# Fitting a nanobody to ribosomal protein uS19

How do you grip a surface where greasy side chains sit right beside charged ones? Covering a hydrophobic patch frees ordered water, but burying a charge without a partner costs energy. This site, built largely from helices, poses both problems. It belongs to the small ribosomal subunit protein uS19 from unclassified Mycoplasmatales, and our binder is a 125-residue nanobody.

Target sequence: MSRSLKKELFINPKLKKKIDEYNKKIAELLKQGDEQKEIDKIYSNPIKVWSRSSTIYPEMIGFTIEIHKGKGFTKRQITQNMVGHKLGVFSPTRKTGKKGKAGTH

Starting nanobody: QVQLQESGGGTVQPGGSLKLSCSAAPEYASSIKYMGWFRQAPGQEREFVAGISIYSGTTYYADSVKGRFTISRDNAMNAVYLQMNSVKAEDTAVYYCAALIPVPYGNPLKPYIYWGQGTQVTVSS

Backbone model:
């Protein structure tokens, strides 16, 4: 507890801005009545993220994130059990079964 | 299914006040991103009244109720309230609580808007 609170949580500013923008759009759709189809489009529209060090926070729940992994992206829908973890945890960069020897690094 | 429990409806004189409440069962409370109130008068389409973002606390109001109605939440009780002041005849309607749950935990269902049964508000002399 004491050591785990030494560092502020990081969220990439561009990611936070996109999440805030999308949540505002959802709020406006809710004001216009039941727009379930349009809200579904927003949650399912992938947000590409290169910042693997960003922490997943509650306002991200429901959105689809494409998380960079060197060559390509891993697509994930954010769920409640992912909150508090870094995005990179859900987009592994290393394939199992292969390791570097001297000369491959 | 998500159940929303509404209360507080009834008859009120013009210019009077009434307070509506809505709560969600505790197993759903952490999954709700938005709660709000809609209303439907006879022969009319359902219309937005007020809403609140659960995580940010940001409130939203229809223009027809700004300055007269206040939405609030009770974090401890997972409930939202609609304080209706200076009510008018035009406020007569069935009031519905609504909740947005984008990803029901443990179920791969699509995000849904869930509705209460409605509570009647009648403004009459």
């Amino acid at each position: 507890m004491s050591r785990s609170l030494k560092k502020e949580l990081f969220i990439n500013p561009k990611l936070k801005k996109k999440i805030d923008e999308y949540n505002k759009k959802i709020a406006e759709l809710l004001k216009q009545g039941d727009e379930q189809k349009e809200i579904d489009k927003i949650y399912s529209n992938p947000i590409k993220v290169w910042s693997r060090s960003s922490t997943i926070y509650p306002e991200m729940i429901g959105f689809t994130i494409e998380i960079h992994k060197g060559k390509g992206f891993t697509k994930r829908q954010i769920t409640q059990n992912m909150v508090g973890h870094k995005l990179g945890v859900f987009s592994p960069t290393r394939k199992t079964g292969k390791k570097g020897k001297a000369g491959t690094h | 299914q998500v159940q929303l429990q509404e209360s507080g409806g009834g008859t009120v004189q013009p210019g009077g006040s009434l307070k509506l409440s809505c709560s969600a069962a505790p197993e759903y409370a952490s999954s709700i991103k938005y709660m709000g109130w809609f209303r439907q008068a006879p022969g009319q389409e359902r219309e937005f009244v007020a809403g609140i973002s659960i995580y940010s606390g940001t409130t939203y109001y229809a223009d027809s109720v700004k300055g007269r109605f206040t939405i609030s939440r009770d974090n401890a009780m997972n409930a939202v309230y609609l304080q209706m002041n200076s009510v008018k005849a035009e406020d007569t309607a069935v009031y519905y609580c609504a909740a947005l749950i984008p990803v029901p935990y443990g179920n791969p269902l699509k995000p849904y808007i869930y509705w209460g049964q409605g509570t009647q508000v009648t403004v009459s002399s």

All structures here are computer models, and the binding outcomes are predicted from them rather than measured. Each variant is built from, and compared with, the best design so far: the parent. Mutations are always in the binder, whose numbering is sequential rather than an antibody scheme.

## 1. p.Tyr34Arg/p.Ser56Gly

Tyr34 in CDR1 rests on target Leu30, and Ser56 in CDR2 grazes target Glu59. Does binding go up, go down or stay flat?

Down, in the prediction. The variant has no reliable pose, so its contacts are unknown. A charge beside leucine and a more flexible loop are both plausible costs.

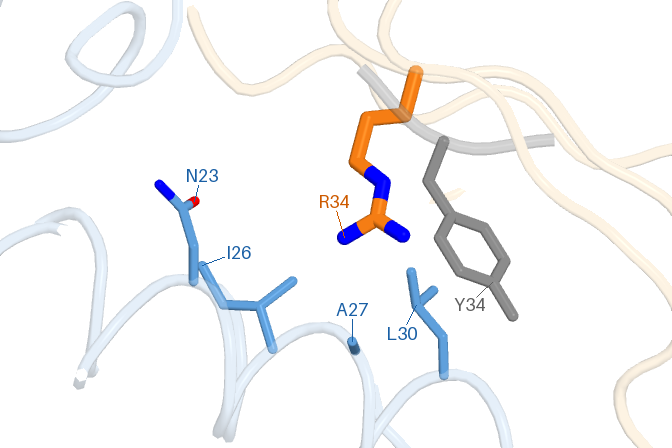
The p.Tyr34Arg site near target Asn23, Ile26, Ala27 and Leu30, with the old side chain gray, the new one orange and target residues blue. Only one of the repeated predictions is pictured each time, with dashes for its possible hydrogen bonds; the text goes by what most predictions agree on, which may be fewer bonds.

## 2. p.Leu100Gly/p.Tyr112Trp

In CDR3, Leu100 touches target Leu30 and Tyr112 lies against target Gln36. Would these mutations strengthen the grip?

No, the predicted grip is far weaker, and no convincing pose emerges. Glycine may leave a hydrophobic gap, though the bulkier tryptophan could also contribute.

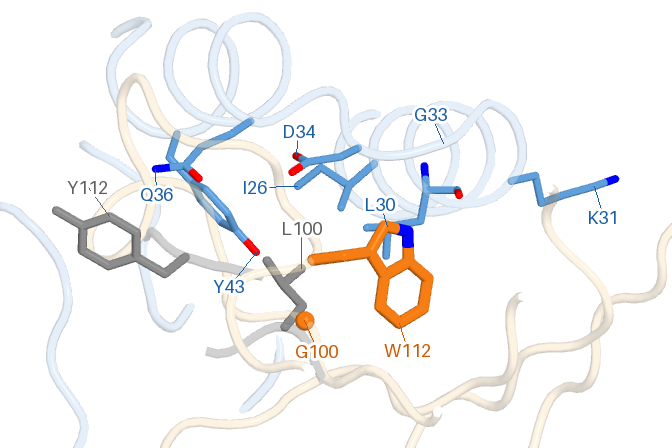
The p.Leu100Gly/p.Tyr112Trp variant overlaid on the parent's pose, near target Leu30 and Gln36.

## 3. p.Lys33Arg/p.Tyr55Lys

Lys33 in CDR1 hydrogen-bonds to target Asn23, Tyr43 and the backbone of Glu59 and Ile61. Tyr55 in CDR2 covers target Pro58 and Glu59. Is the variant weaker or stronger?

Much weaker, by prediction. Lysine near a glutamate sounds attractive, but without a trustworthy pose there are no contacts to explain the loss.

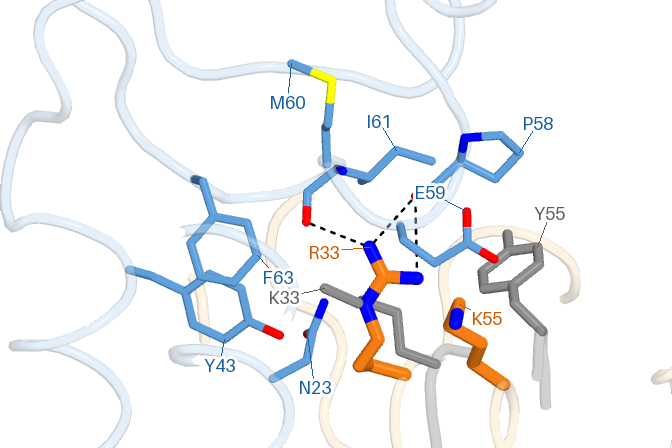
The p.Lys33Arg/p.Tyr55Lys sites near target Tyr43, Pro58 and Glu59.

## 4. p.Ser53Gln/p.Pro102Leu

Ser53 in CDR2 has no lasting contact, while Pro102 in CDR3 meets target Tyr43, Ile61 and Gly62. Should we worry about wrecking binding?

No, predicted binding improves greatly, and this becomes the parent. Leu102 sits against target Tyr43 and Ile61, and Gln53 skims Asn23 and Ala27. Binder Tyr34 gains hydrogen bonding to target Asn23, while Lys33 loses its bonds to Asn23 and Tyr43. Leucine may fill the hydrophobic patch better, though the mutations' effects aren't separated.

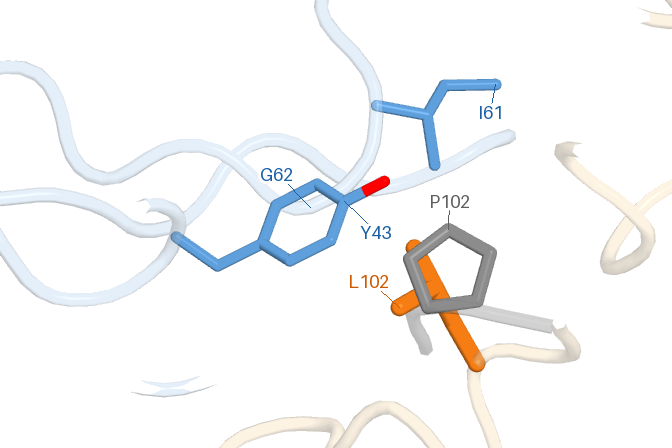
The p.Pro102Leu site beside target Tyr43, Ile61 and Gly62.

## 5. p.Tyr55Leu/p.Tyr112Lys

Tyr55 now spans target Pro58, Glu59 and Ile61, and Tyr112 still leans on target Gln36. Up, down or flat?

Predicted binding goes down. Leu55 misses Ile61, Lys112 hardly reaches Gln36, and binder Lys110 loses a salt bridge to target Asp40. Those losses may add up.

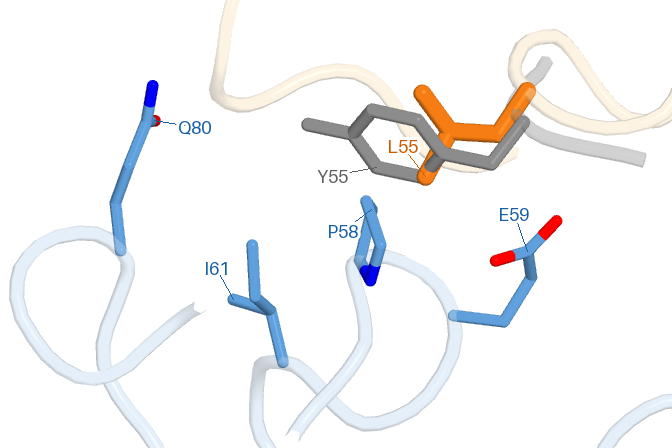
The p.Tyr55Leu site near target Pro58, Glu59 and Ile61.

## 6. p.Ser56Thr/p.Leu100Ile

Ser56 touches target Glu59, and Leu100 nestles against target Leu30 and Ile39. Would these conservative swaps tighten the hold?

No, the computed hold is far weaker. Both new residues keep their partners, but binder Phe38, Tyr55 and Tyr60 lose contacts. Threonine and isoleucine branch close to the backbone, which might shift the fit.

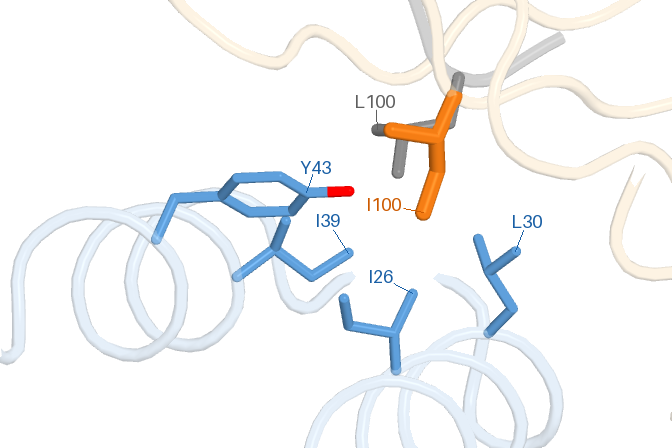
The p.Leu100Ile site among target Ile26, Leu30, Ile39 and Tyr43.

## 7. p.Tyr112Ile/p.Ile113Met

Tyr112 contacts target Gln36, and its CDR3 neighbour Ile113 meets target Leu30 and Asp34. Weaker or stronger?

Weaker, the prediction says. Met113 keeps Leu30 and adds a backbone hydrogen bond to Gln36, but Ile112 only brushes Gln36. Binder Lys110 again loses target Asp40, so the new bond may not repay the rearrangement.

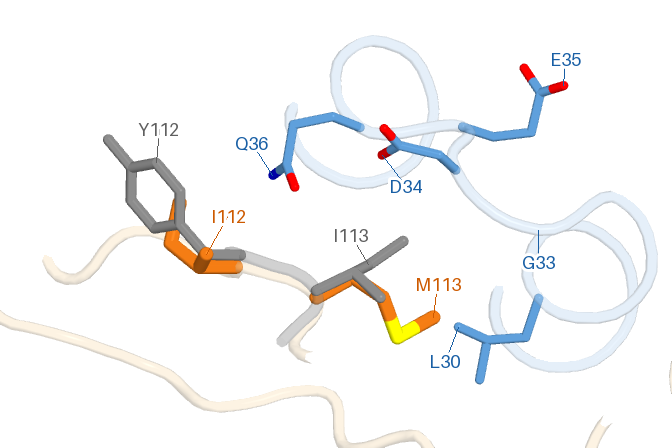
The p.Tyr112Ile/p.Ile113Met sites near target Leu30, Asp34 and Gln36.

## 8. p.Tyr34Ser/p.Tyr112Trp

Tyr34 hydrogen-bonds to target Asn23 and covers Ile26, Ala27 and Leu30, while Tyr112 meets target Gln36. Is there cause for concern?

Yes, predicted binding falls sharply, with no dependable pose. Serine is probably too small to cover that helix face, although Trp112 also featured in an earlier large loss.

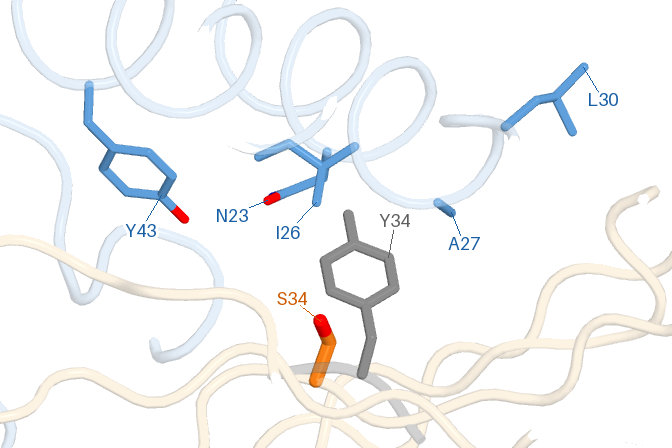
The p.Tyr34Ser site facing target Asn23, Ile26, Ala27 and Leu30.

## 9. p.Tyr34Val/p.Tyr55Val/p.Pro111Tyr

Tyr34 lies along the target helix from Asn23 to Leu30, and Tyr55 covers target Pro58, Glu59 and Ile61. Pro111 in CDR3 touches target Ile39, Asp40 and Tyr43, and its backbone bonds to Gln36. Which way does binding move, if at all?

Far down, in the model, and the pose is unresolved. Losing two rings while enlarging a snug proline may disturb several patches at once.

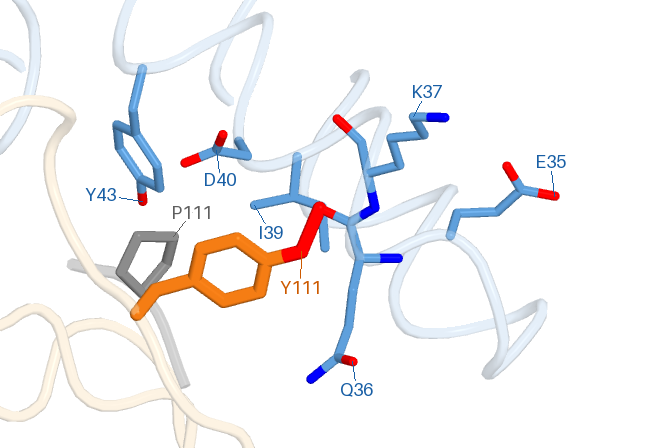
The p.Pro111Tyr site near target Gln36, Ile39, Asp40 and Tyr43.

## 10. p.Ser30Ala/p.Leu100Arg/p.Ile113Val

Ser30 in CDR1 touches target Gln80. Leu100 and Ile113 share target Leu30, also reaching Ile39 and Asp34 respectively. Would this combination strengthen binding?

No, it is predicted to weaken it greatly, leaving no credible pose. Arginine's charge in a hydrophobic spot is a likely, but unproven, cause.

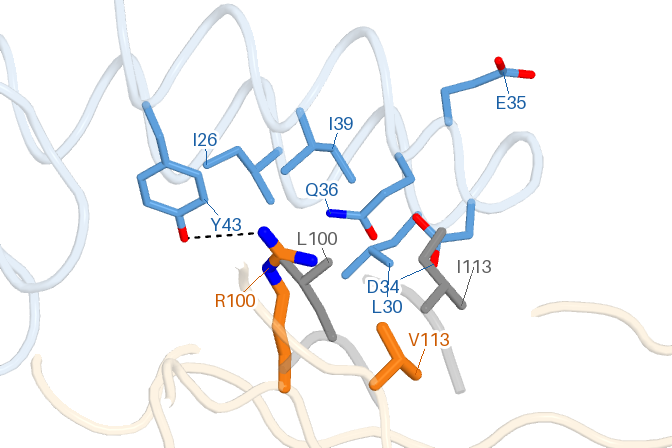
The p.Leu100Arg/p.Ile113Val sites around target Leu30, Asp34 and Ile39.

## 11. p.Leu109Thr/p.Tyr112Arg

Leu109 in CDR3 holds target Gln77 through both packing and a backbone hydrogen bond, and Tyr112 rests on target Gln36. Stronger or weaker?

Weaker, as computed. Thr109 retains only the backbone bond, and Arg112 scarcely meets Gln36. Binder Leu100 and Leu102 also slip off target Ile39 and Tyr43 respectively, suggesting a poorer CDR3 fit.

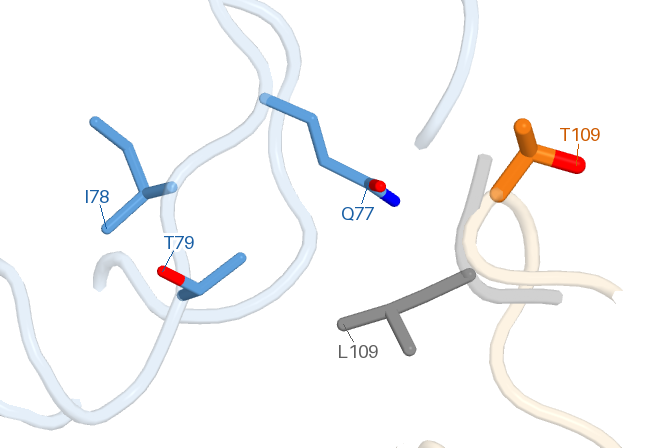
The p.Leu109Thr site beside target Gln77, Ile78 and Thr79.

## 12. p.Lys33Arg/p.Tyr55Ser

Lys33 lies against target Tyr43 and bonds to the backbone of Glu59 and Ile61. Tyr55 spreads over target Pro58, Glu59 and Ile61. Should we fear for binding?

No, it is predicted to improve, and this becomes the parent. Arg33 bonds to the target backbone at Pro58 and touches Ile61. Ser55 keeps Pro58 and hydrogen-bonds to Glu59, as does the backbone of binder Ser56. A small hydroxyl may suit this glutamate better than a ring does. Arg33 fared badly alongside Lys55 on an earlier parent, so context seems to matter.

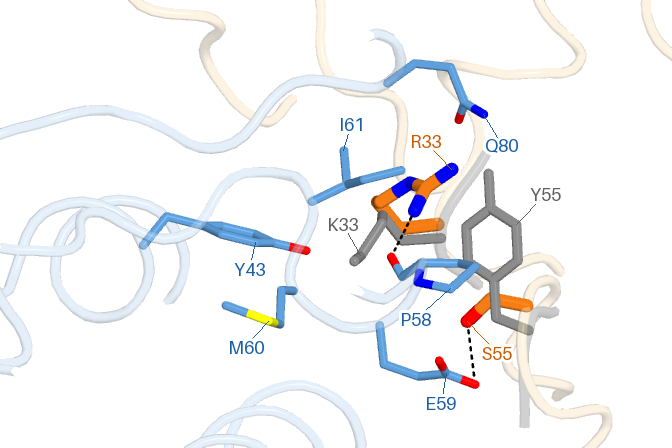
The p.Lys33Arg/p.Tyr55Ser sites near target Pro58, Glu59 and Ile61.

## 13. p.Leu102Ile/p.Tyr112Gln

Leu102 sits against target Tyr43 and Ile61, and Tyr112 against target Gln36. Does binding rise, fall or hold?

It is predicted to fall. Ile102 keeps both partners, but Gln112 makes only glancing contact. Binder Ser55 and Ser56 lose some packing and Lys110 loses its salt bridge, so the cost may be spread across the interface.

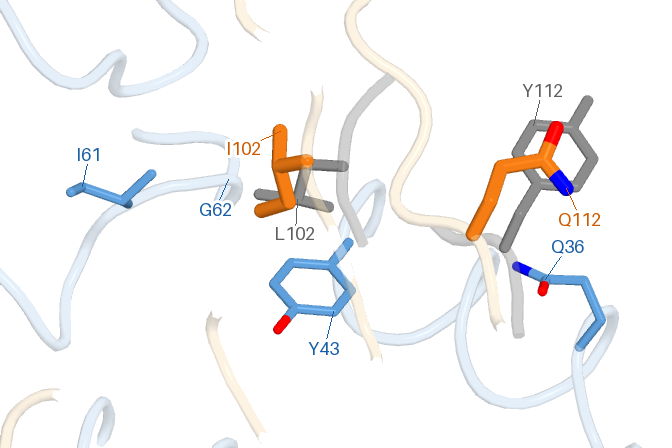
The p.Leu102Ile/p.Tyr112Gln sites near target Gln36, Tyr43 and Ile61.

## 14. p.Tyr34Val/p.Gln53Ser/p.Leu100Tyr

Tyr34 bonds to target Asn23 and covers Ile26, Ala27 and Leu30. Gln53 skims target Asn23 and Glu59, and Leu100 contacts target Leu30 and Ile39. Would the grip improve?

No, the modelled grip weakens greatly. Val34 keeps the packing without the hydrogen bonds, and Ser53 just grazes Ala27. Tyr100 adds target Ile26 and bonds to the backbone of Gly33 and Glu35, yet binder Arg33 loses its bond to Pro58. The larger residue at 100 may push the binder out of register.

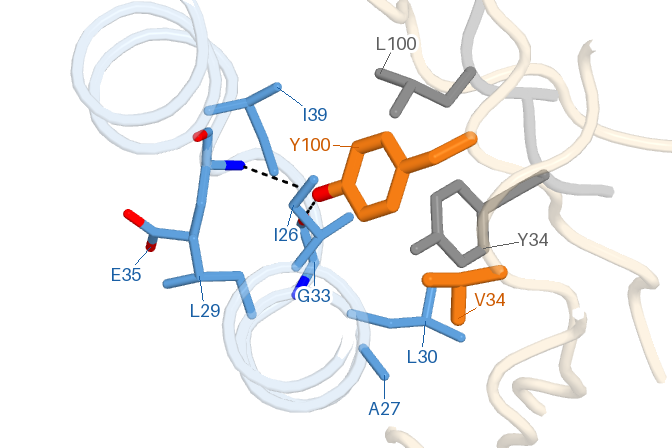
The p.Tyr34Val/p.Leu100Tyr sites around target Ile26, Leu30 and Ile39.

## 15. p.Leu102Pro/p.Pro108Arg

Leu102 covers target Tyr43 and Ile61, while Pro108 in CDR3 hardly reaches target Gln77. Weaker or stronger?

Far weaker, by prediction. Arg108 forms a salt bridge with target Asp40 as binder Lys110 loses its own, but Pro102 makes no stable contact. Uncovering the hydrophobic patch is the likelier cost.

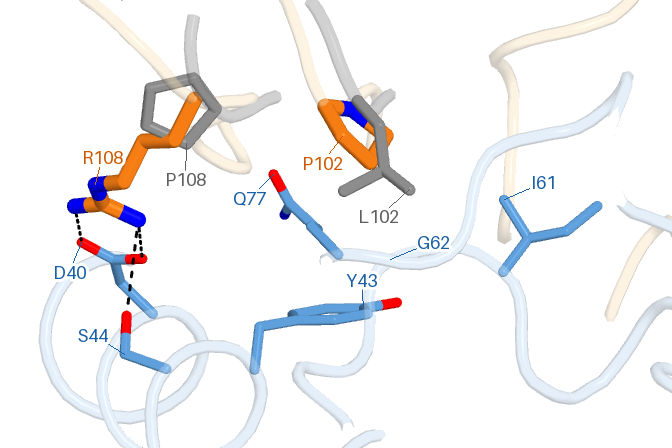
The p.Leu102Pro/p.Pro108Arg sites near target Asp40, Tyr43 and Ile61.

## 16. p.Tyr34His/p.Ile101Leu/p.Pro108Arg

Tyr34 bonds to target Asn23 and covers Ile26, Ala27 and Leu30. Ile101 in CDR3 has no regular partner, and Pro108 brushes target Gln77. Should this trio worry us?

No, binding is expected to improve, and this becomes the parent. His34 preserves the packing without the Asn23 bonds, and Leu101 still makes no steady contact. Arg108 takes over the target Asp40 salt bridge from Lys110 and hydrogen-bonds to Ser44, plausibly helping, though it isn't tested alone. Its presence here also points to Pro102 as the previous variant's problem.

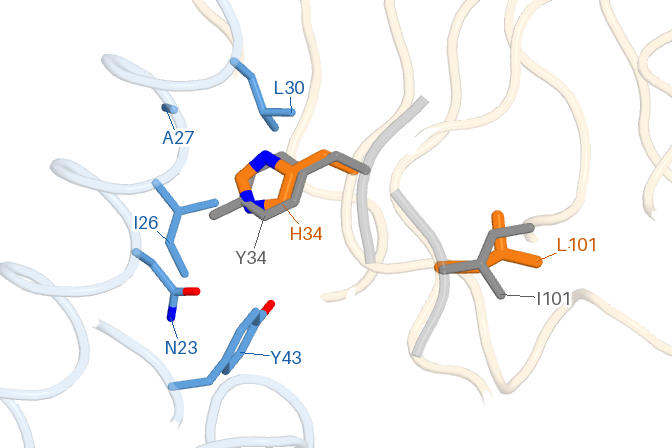
The p.Tyr34His/p.Ile101Leu sites with target Asn23, Ile26, Ala27 and Leu30.

## 17. p.Leu102Asp/p.Arg108Ser

Leu102 lies on target Tyr43 and Ile61, and Arg108 engages target Asp40 and Ser44. Up, down or flat?

Steeply down, in the prediction. Asp102 only skims Ile61, and Ser108 merely brushes Gln77. Placing an acid by a hydrophobic patch and removing a salt bridge probably both hurt.

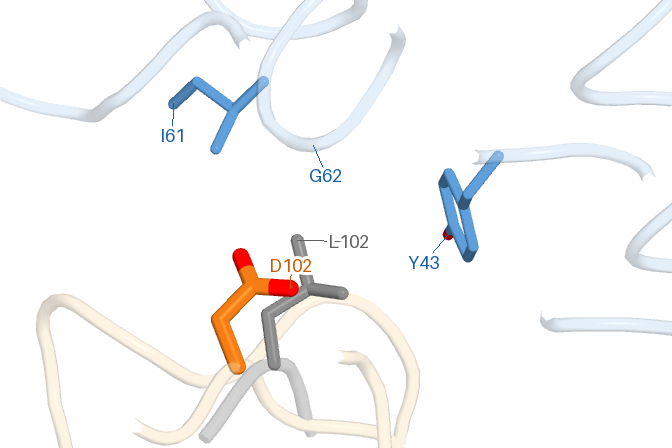
The p.Leu102Asp site beside target Tyr43, Ile61 and Gly62.

## 18. p.Ser30Gln/p.Tyr60Leu

Ser30 touches target Gln80, and Tyr60 in CDR2 rests on target Ala27 and Lys31. Would these mutations firm up the hold?

No, predicted binding stays about level, and the parent is kept. Both replacements retain their partners, suggesting that leucine can supply the nonpolar contact at 60.

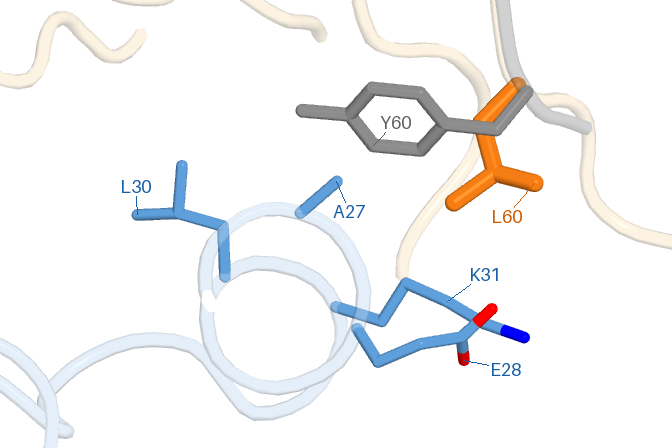
The p.Tyr60Leu site near target Ala27 and Lys31.

## 19. p.Leu100Arg/p.Tyr112Phe

Leu100 contacts target Leu30 and Ile39, while Tyr112 now only grazes target Gln36. Is the variant weaker or stronger?

Much weaker, as modelled. Both replacements keep those neighbours, but binder His34 loses target Ile26 and Ala27. Since Phe112 changes little, the charge of Arg100 among hydrocarbons is the likelier cause.

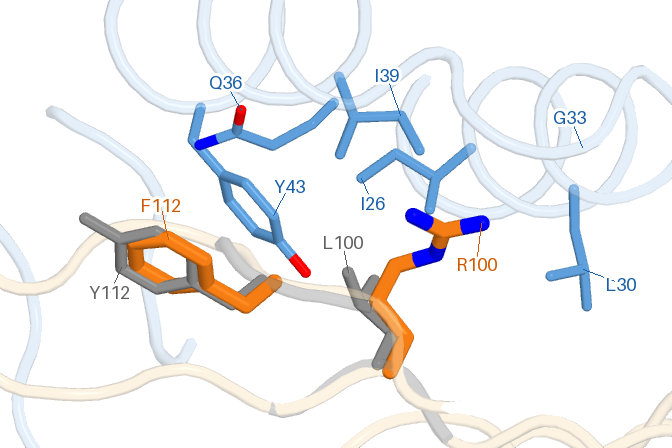
The p.Leu100Arg/p.Tyr112Phe sites near target Leu30, Gln36 and Ile39.

## What this target wants

The best design is variant 16, which carries p.Lys33Arg/p.Tyr34His/p.Ser53Gln/p.Tyr55Ser/p.Ile101Leu/p.Pro102Leu/p.Pro108Arg. Its interface is confidently modelled, and its predicted binding is far better than the starting nanobody's.

Final sequence: QVQLQESGGGTVQPGGSLKLSCSAAPEYASSIRHMGWFRQAPGQEREFVAGIQISSGTTYYADSVKGRFTISRDNAMNAVYLQMNSVKAEDTAVYYCAALLLVPYGNRLKPYIYWGQGTQVTVSS

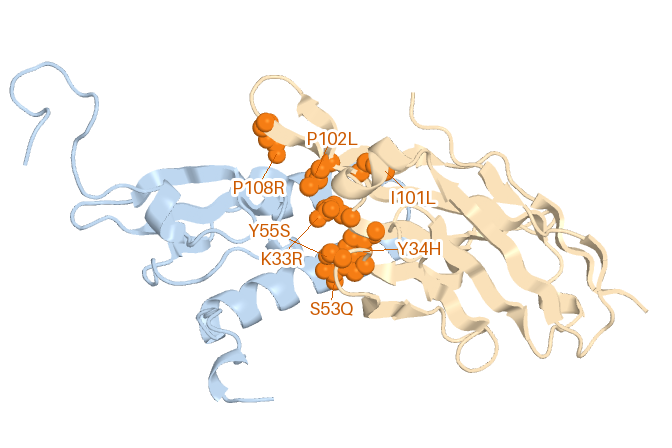
The final complex, with the target pale blue, the binder pale orange and side chains that differ from the start as orange spheres.

The predictions favor well-fitted hydrophobic contacts with polar partners around them. At the centre, they favor binder Leu100 against target Leu30 and Ile39, and Leu102 against target Tyr43 and Ile61. Binder position 34 does best with a ring, histidine or tyrosine, over target Ile26, Ala27 and Leu30. Binder Pro111 and Ile113 extend this packing, with framework Phe38 and Phe48 on target Lys31.

Around the edge, the favored design offers Arg108 to target Asp40 and Ser44, a small hydroxyl at 55 to target Glu59, and Arg33 to the target backbone at Pro58. Binder positions 30 and 60 appear more forgiving.

The predictions argue against charge at 100 or 102, returning 102 to proline, and small side chains at 34. Every variant replacing Leu100 or Tyr112 loses predicted binding, even with conservative swaps, although the light contact of Tyr112 doesn't explain why. Because mutations always arrive together, these preferences remain inferences.